An antibody Fv against a Thermodesulfobacteriota methyltransferase

The starting design was an antibody Fv that sat mainly on the surface loops of a type 11 methyltransferase from Thermodesulfobacteriota. All structures and binding effects described here were computed, and none was measured in a laboratory.

Target sequence, possibly a single domain: MGFYYWYSTITGHFKKSNIEKWFRGIGKETLKMLGIKKGQNLLDFGAGMGYYSLLAAQISQTGKVYAIDRDRSCLKNIKKIAHKEGIKNIEVINAQGEIFLPFKDGVIDVVLLYDVLHSHYFTPNKRIKLLKEIYRISKHEGLISVYPKHMDLEEIKKDMKMANFCLVEELALTVIHDNSLIKDRVLNFKKY

Starting design: VH: EVQLLESGGGLVQPGGSLRLSCAASGFEIGDHELSWVRQAPGKGLEWVSAIHYDADDIYYADSVKGRFTISRDNSKNTLYLQMNSLRAEDTAVYYCAKSRSKDPAFDFWGQGTLVTVSS VL: DIQMTQSPSSLSASVGDRVTITCRASQSIGNNLNWYQQKPGKAPKLLIYATSSLQSGVPSRFSGSGSGTDFTLTISSLQPEDFATYYCQQLQYGITTFGQGTKVEIK

In silico complex, binder last:
């Protein structure tokens, strides 16, 4: 049974060809082009449907993937899919409205902030507090990748700079948002 | 299956109080933004208040600030709206609504409960 | 606060017509704009979120476009079940505002 079979069965999302294409190859291609490698510790903040978390865990293998979301049903689904697919290096974390991230200083290689810093939920002050926490937990030269689908591009660049991150590249990648595959801009930052 | 069921509406005199309840099922209310939206007879939709997943993120429309209090009880999976110092202009059907997570929008609504403020 | 102005306030159209409703924000809201349909005696129903994303179960004759301050809901071929009142909604900075509504009447 393939990865997409368990995803569809557990989430109830049948006959979604874009989700199938994502899990059959496009998603791993995107994550590898982003720079995800074997052995990395990765945080997927706002993991949602697990589009990035589940595949990142398969790429990293010996590293640990942390899927954070406030939606317990999403996290339950990620956990069930990981179990059925034999993925053992993923941990789900329910964020109950706290900005504090439950990690030691300097332990995360890659942080994904993919369509999660929506201004409706993250006031400017809350965004900066979160980004400072991400700075704390990130390794030296750690990668922070941002998909700013619903954010003002200059606002997110300003916030990342205020949190002491450096923009290192802008990439055109195939990303998944909802049930759509789109080629869109991703901003990569580093902690130096 | 997501469901929202409002209750507690009724007739009340100006200056009086009411507490509305919204019983939720099919999701954990602590994980989502929840709102009260009202509609006066023959009028448009007016957002009243929201409570986000963060306990410190409570918002009110200017028209109800200081008079209404939104709250929730996660153990009962129930949202509340305490309405004090009611005025005739507060007469409306009151809906509770659940928001989507990443692209916020009210994807589920209750049936509404009527509040009538009249002498 | 951000003010949302819909145009027109009401319109009459025939089955099969293309209907366009506009919504203007008093300041830029990016793509943080949703559309709702409400039929008499019923709760509102989400049609479109994030300006142009179609909610599950909504017919493809509905579409949304725009950015910044000016947004449009289009019904490509009006059906009898589409007479209703339509509302735009913005969400930003923890609060939300609805437009005043557009009533669509079918002749």
């Amino acid at each position: 049974m393939g990865f997409y079979y368990w995803y569809s069965t557990i989430t109830g999302h049948f006959k979604k060809s874009n989700i199938e294409k994502w899990f059959r190859g496009i998603g791993k291609e995107t994550l590898k082009m982003l720079g995800i490698k074997k052995g990395q510790n990765l945080l997927d903040f706002g993991a949602g449907m697990g589009y990035y978390s589940l595949l990142a865990a398969q790429i990293s293998q010996t590293g640990k993937v942390y899927a954070i979301d406030r939606d317990r049903s999403c996290l339950k689904n990620i956990k069930k899919i990981a179990h059925k697919e034999g993925i053992k290096n993923i941990e789900v974390i329910n964020a109950q409205g706290e900005i504090f991230l439950p990690f030691k200083d300097g332990v995360i290689d890659v942080v994904l902030l993919y369509d999660v810093l929506h201004s409706h939920y993250f006031t400017p002050n809350k965004r900066i507090k979160l980004l400072k926490e991400i700075y704390r937990i990130s390794k030296h030269e750690g990668l922070i990748s941002v998909y700013p689908k619903h954010m003002d591009l200059e606002e997110i660049k300003k916030d990342m700079k205020m949190a002491n991150f450096c923009l290192v590249e802008e990439l055109a990648l195939t990303v998944i948002h909802d049930n759509s595959l789109i080629k869109d801009r991703v901003l990569n930052f580093k902690k130096y | 299956e997501v469901q929202l069921l409002e209750s507690g509406g009724g007739l009340v005199q100006p200056g009086g109080s009411l507490r509305l309840s919204c019983a939720a099922s099919g999701f954990e209310i602590g994980d989502h933004e929840l709102s009260w939206v009202r509609q006066a007879p023959g009028k448009g939709l007016e957002w009243v208040s929201a409570i986000h997943y963060d306990a410190d993120d409570i918002y009110y429309a200017d028209s109800v600030k200081g008079r209404f209090t939104i709250s929730r009880d996660n153990s009962k999976n129930t949202l509340y709206l305490q309405m004090n110092s009611l005025r005739a202009e507060d007469t409306a059907v009151y809906y509770c609504a659940k928001s989507r997570s990443k692209d916020p929008a009210f994807d589920f609504w209750g049936q509404g409960t009527l509040v009538t403020v009249s002498s | 606060d951000i003010q949302m102005t819909q145009s027109p306030s009401s319109l009459s159209a025939s089955v099969g017509d293309r209907v366009t409703i506009t919504c203007r924000a008093s300041q830029s809201i990016g793509n943080n704009l949703n559309w709702y349909q409400q039929k008499p005696g019923k709760a509102p129903k989400l049609l479109i979120y994030a300006t142009s994303s179609l909610q599950s179960g909504v017919p493809s004759r509905f579409s949304g476009s725009g950015s910044g301050t000016d947004f449009t809901l289009t019904i490509s071929s009006l059906q009898p079940e589409d007479f209703a009142t339509y509302y735009c909604q913005q969400l930003q900075y923890g609060i939300t505002t609805f437009g005043q509504g557009t009533k669509v009447e079918i002749k």

Residues are numbered sequentially along each chain, with HC and LC marking the antibody's heavy and light chains. HC E33, H52 and P104 packed around the target's H120 and Y121. HC E28 and D31 formed salt bridges with target R72, HC CDR3 reached toward target G46 and Y114, and the LC met the target around S119, H150 and D178. This design served as the current lead.

In the first trial, HC D31W/Y53F was annotated as strongly affinity-reducing in the prediction. D31 had paired with target R72, and Y53 had rested against target R70, G97 and Y121. The variant had no reliable pose, leaving its contacts unknown, but tryptophan adds bulk and cannot form a salt bridge.

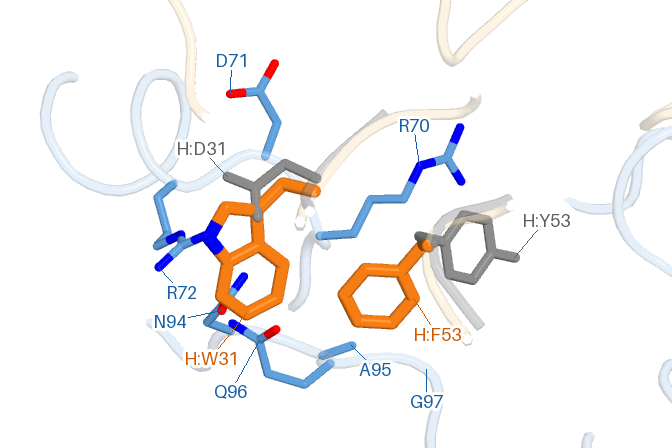
HC D31W/Y53F laid onto the earlier pose near target R70, D71 and R72, with old side chains gray, new ones orange and target residues blue. Dashes in these pictures mark polar contacts in a single prediction; the text goes by what most predictions agree on, which may be fewer bonds.

With HC Y53T and LC N32V included, the binder was predicted to fall far short of the current lead. It could not be placed with confidence. Threonine is too short to cover the surface that Y53 did, and valine cannot reproduce the hydrogen bond from N32 to target H118, so either loss may have mattered.

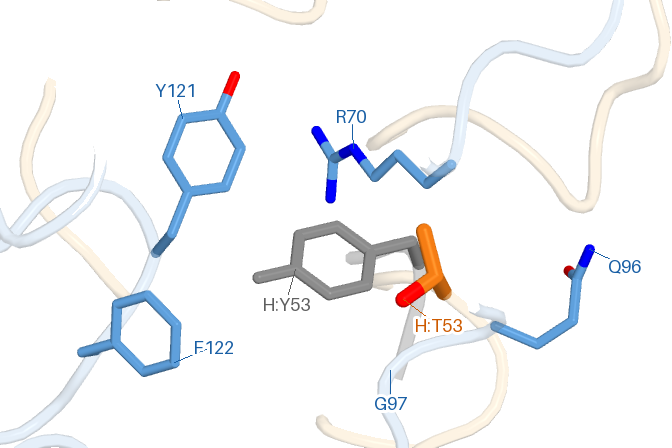
HC Y53T beside target R70, G97 and Y121.

When HC Y53K/S101Y was introduced, the modelled complex was weaker. K53 kept contact with target R70 and hydrogen-bonded to the backbone of target A95, but left G97 and Y121. Y101 packed against R70, which serine had only grazed. HC E33 also lost its hold on target Y121, suggesting that the new contacts did not repay the loosening there.

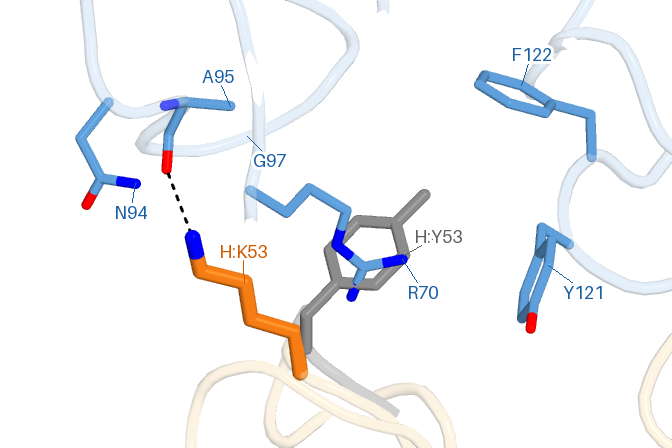
HC Y53K beside target R70, A95 and Y121.

HC H52M/Y53Q appeared, in the model, to impair binding severely. The original rings had both leaned on target Y121, with H52 also covering H120. No dependable pose emerged, though exchanging neighboring rings for flexible chains plausibly left this patch poorly supported.

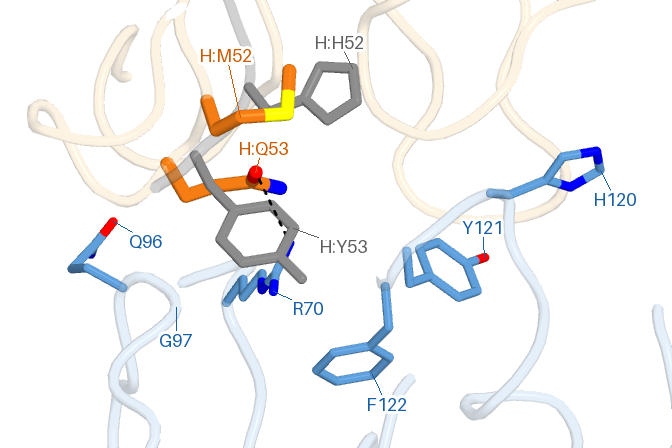
HC H52M/Y53Q near target R70, H120 and Y121.

The computed verdict on HC D31R with LC Y93H was a large loss of affinity. The pose was too uncertain to interpret. Arginine would put a positive charge where D31 had attracted target R72, while histidine would shrink the ring that had packed against target S119.

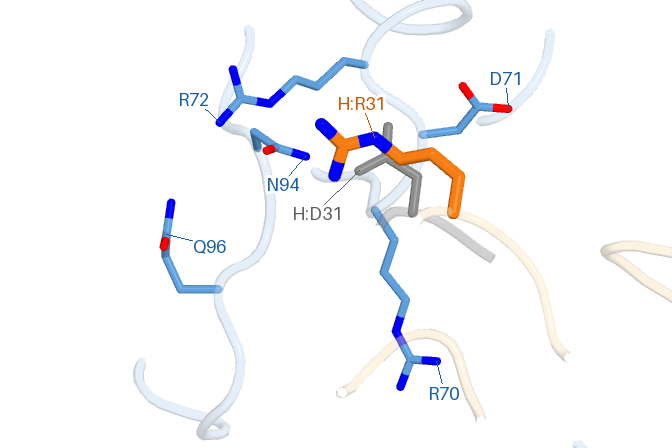
HC D31R near target R70, D71 and R72.

Carrying HC E33D/Y53W, the binder was expected to underperform the current lead by a wide margin. Its placement was unresolved. Aspartate may have been too short to keep the hydrogen bonds from E33 to target H120 and Y121, or tryptophan too large for the space beside target R70.

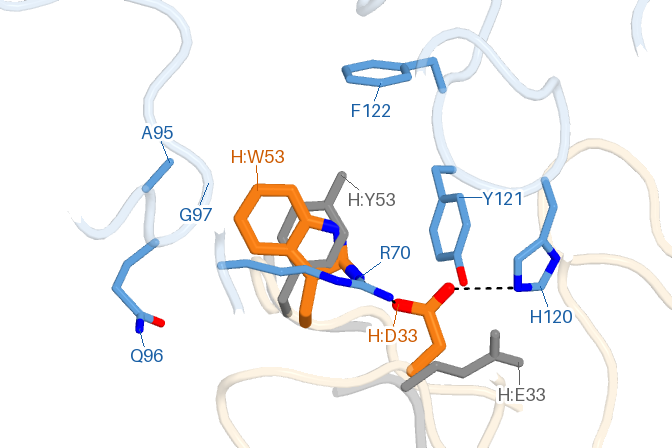
HC E33D/Y53W near target R70, H120 and Y121.

On introducing LC Y93R/I95F, the predicted complex was much weaker. Y93 had lain against target S119, and I95 had only brushed target H120. Without a trustworthy pose, the effects of added charge and added bulk could not be separated.

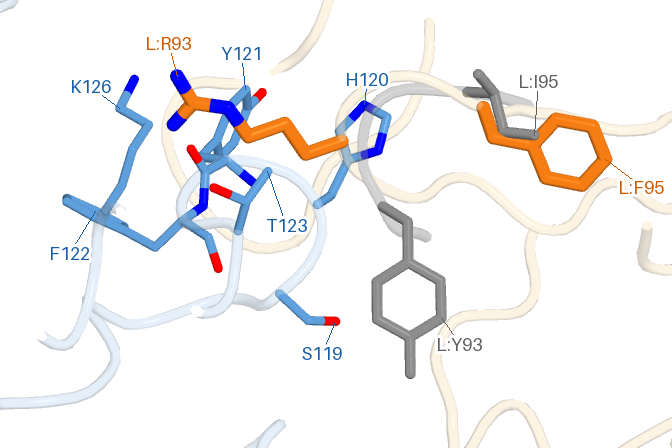
LC Y93R/I95F laid onto the earlier pose near target S119 and H120.

HC D31E with LC Q92N appeared to impair predicted binding greatly. Yet E31 kept the contacts of aspartate, including the salt bridge to target R72, and N92 gained hydrogen bonds to target S119 and H120. HC E28 stopped packing against R72, but that hardly explains so large a decline.

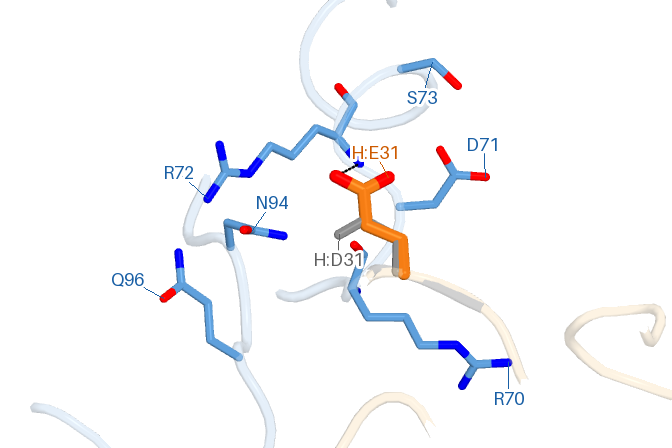
HC D31E beside target R70, D71 and R72.

HC D54L with LC Y49R was annotated as roughly affinity-neutral in the prediction. L54 stayed against target G97 and also touched K126, while R49 replaced a hydrogen bond to target D178 with a salt bridge. The pair brought no clear benefit, and the starting design remained the current lead.

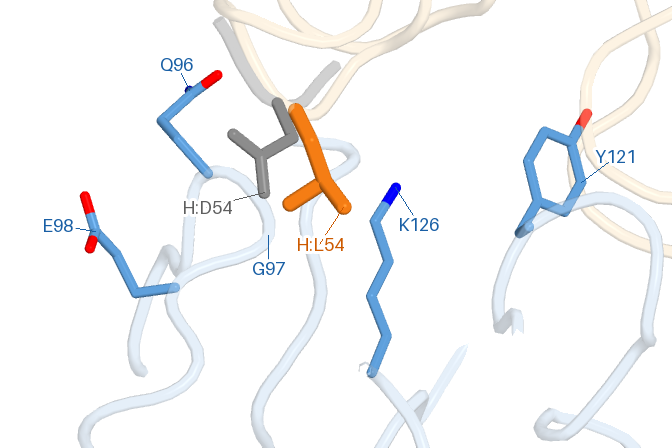
HC D54L near target G97 and K126.

With HC Y53F/S101H, the binder was predicted to outbind the current lead. F53 gave up target G97 but retained R70 and Y121, so the hydroxyl seemed dispensable. Where serine had made only glancing contact, H101 packed against target G48 and C74 and hydrogen-bonded to D69. A polar ring may suit this spot by both filling space and donating to a carboxylate. Both changes were carried forward.

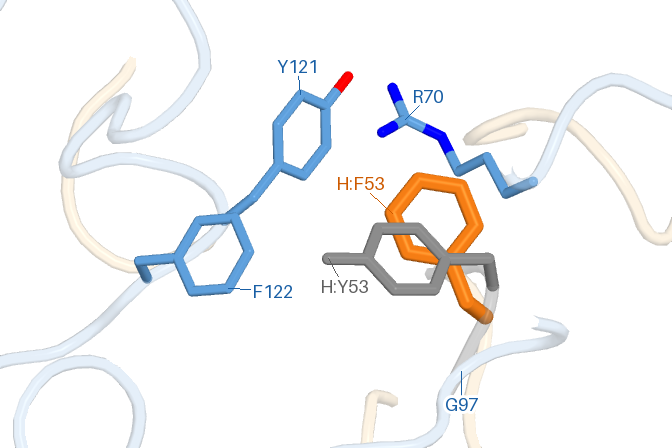
HC Y53F beside target R70, G97 and Y121.

When HC Y59T/D103S was introduced, the computed complex was weaker. Neither residue at position 59 steadily touched the target. S103 removed a negative charge near target D115 and D178 and still bonded to H150, but lost the hydrogen bond to H177. HC E33 also lost its bond to target Y121. These losses may have outweighed the relief of repulsion.

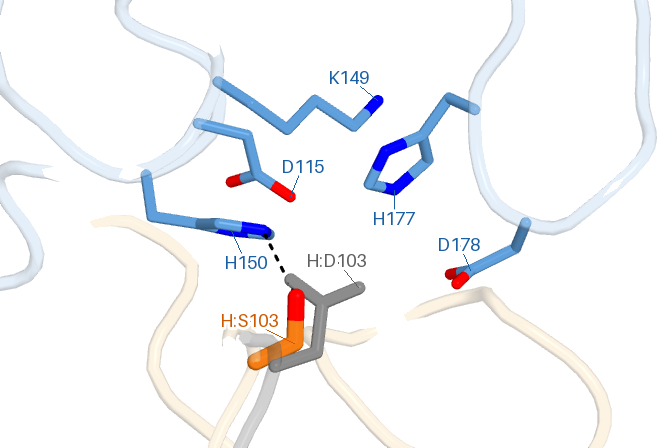
HC D103S among target D115, H150, H177 and D178.

HC R100K with LC G30L appeared to improve modelled binding. K100 surrendered the salt bridge that arginine had made with target D178. L30, however, packed against target M151 and D152, where glycine had made no steady contact, and HC H101 shifted to pack on target D69 and D71. Leucine against methionine offers a plausible hydrophobic gain, although it was not tested alone. Both changes joined the current lead.

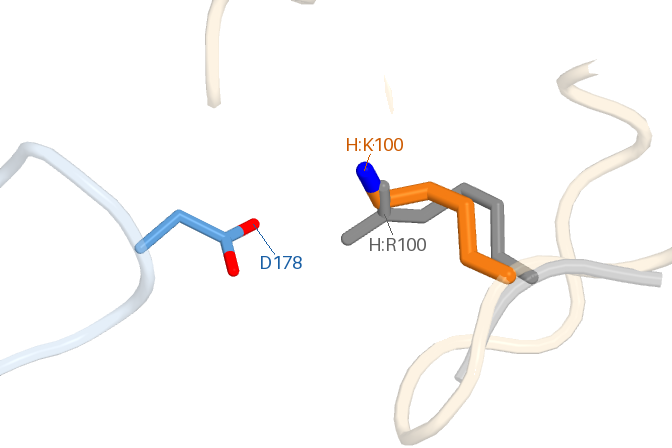
HC R100K near target D178.

The predicted annotation for LC Q92K/G94T was affinity-enhancing. T94 lost the backbone hydrogen bonds that glycine had made with target H120, but the backbones of K92, previously a marginal contact, and LC Y93 took over. LC N32 moved from target H118 to bond with the backbone of H150. The benefit may therefore have come from a resettled loop more than from the lysine's charge. Both changes were kept.

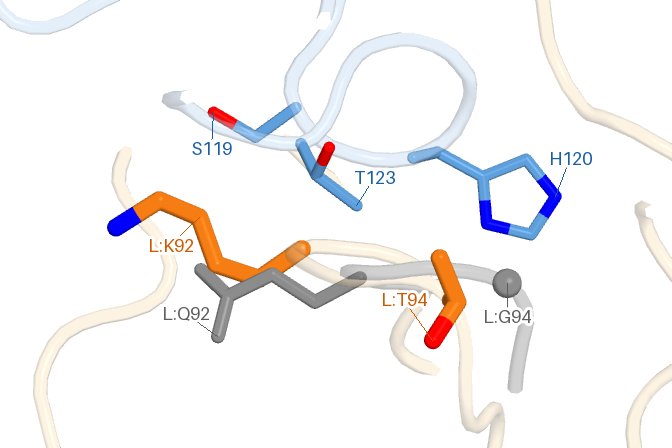
LC Q92K/G94T beside target S119, H120 and T123.

With HC F53Q/S99P included, the binder was expected to track the current lead closely. Q53 kept target R70 but released Y121, and position 99 only skimmed Y121 before and after. HC K100 gained a salt bridge to target D178, perhaps in compensation. A ring at position 53 was thus not essential in this setting, but the pair was not adopted.

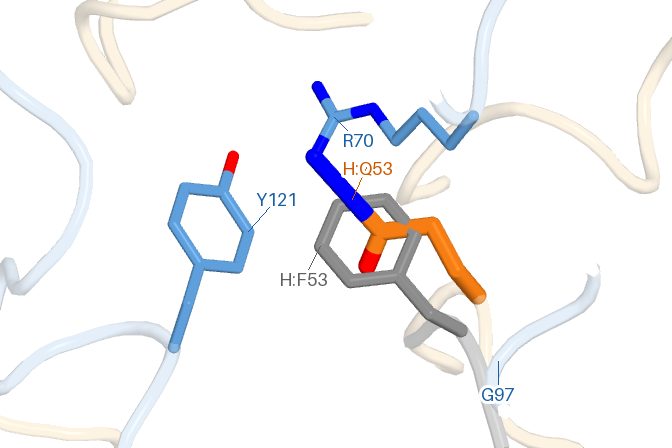
HC F53Q near target R70, G97 and Y121.

When HC E28S/K102Y was introduced, the predicted complex was weaker. S28 lost the salt bridge and packing with target R72. Y102 still lay against target G46 and bonded to D69, but lacked the lysine's hydrogen bonds to the backbones of G46 and Y114. Either loss could account for the decline, and the current lead stood.

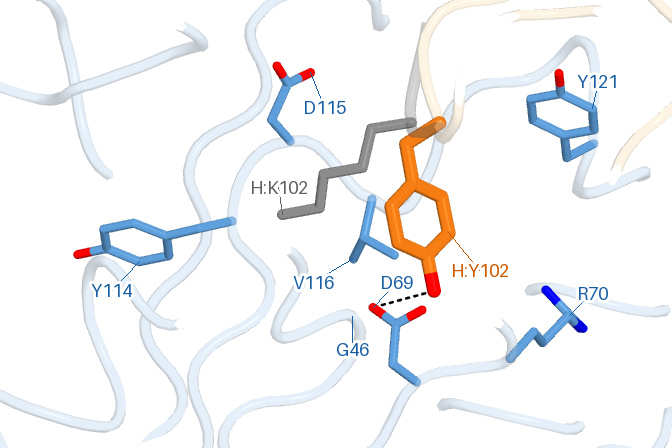
HC K102Y near target G46, D69 and Y114.

The best design overall combined HC Y53F/R100K/S101H with LC G30L/Q92K/G94T. It had a confidently modelled interface and was predicted to bind far better than the starting design.

Final design: VH: EVQLLESGGGLVQPGGSLRLSCAASGFEIGDHELSWVRQAPGKGLEWVSAIHFDADDIYYADSVKGRFTISRDNSKNTLYLQMNSLRAEDTAVYYCAKSKHKDPAFDFWGQGTLVTVSS VL: DIQMTQSPSSLSASVGDRVTITCRASQSILNNLNWYQQKPGKAPKLLIYATSSLQSGVPSRFSGSGSGTDFTLTISSLQPEDFATYYCQQLKYTITTFGQGTKVEIK

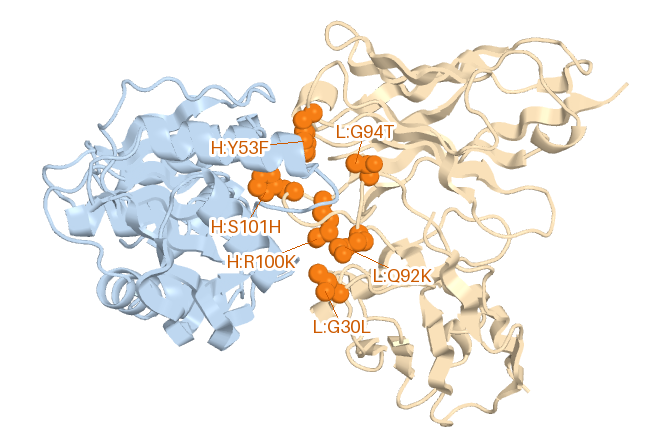
The whole final complex, with the target pale blue, the binder pale orange and side chains that differ from the start as orange spheres.

The predictions favor a binder that encloses target H120 and Y121, using glutamate at HC 33, histidine at HC 52, proline at HC 104 and backbone hydrogen bonds from LC CDR3. They favor acidic residues at HC 28 and 31 facing target R72, lysine at HC 102 donating to the target backbone, and aspartate at HC 103 bridging target H150 and H177. The improved designs added histidine at HC 101 against target D69 and leucine at LC 30 against target M151. Phenylalanine suited HC 53, although glutamine was tolerated in one setting.

Because changes came in pairs, individual preferences remain inferences. Every variant that replaced HC D31 or LC Y93 fared far worse, so the predictions argue against disturbing either. They also discourage trading established hydrogen bonds merely to relieve like charges, and they gave no clear reward to the pair that added a salt bridge to target D178.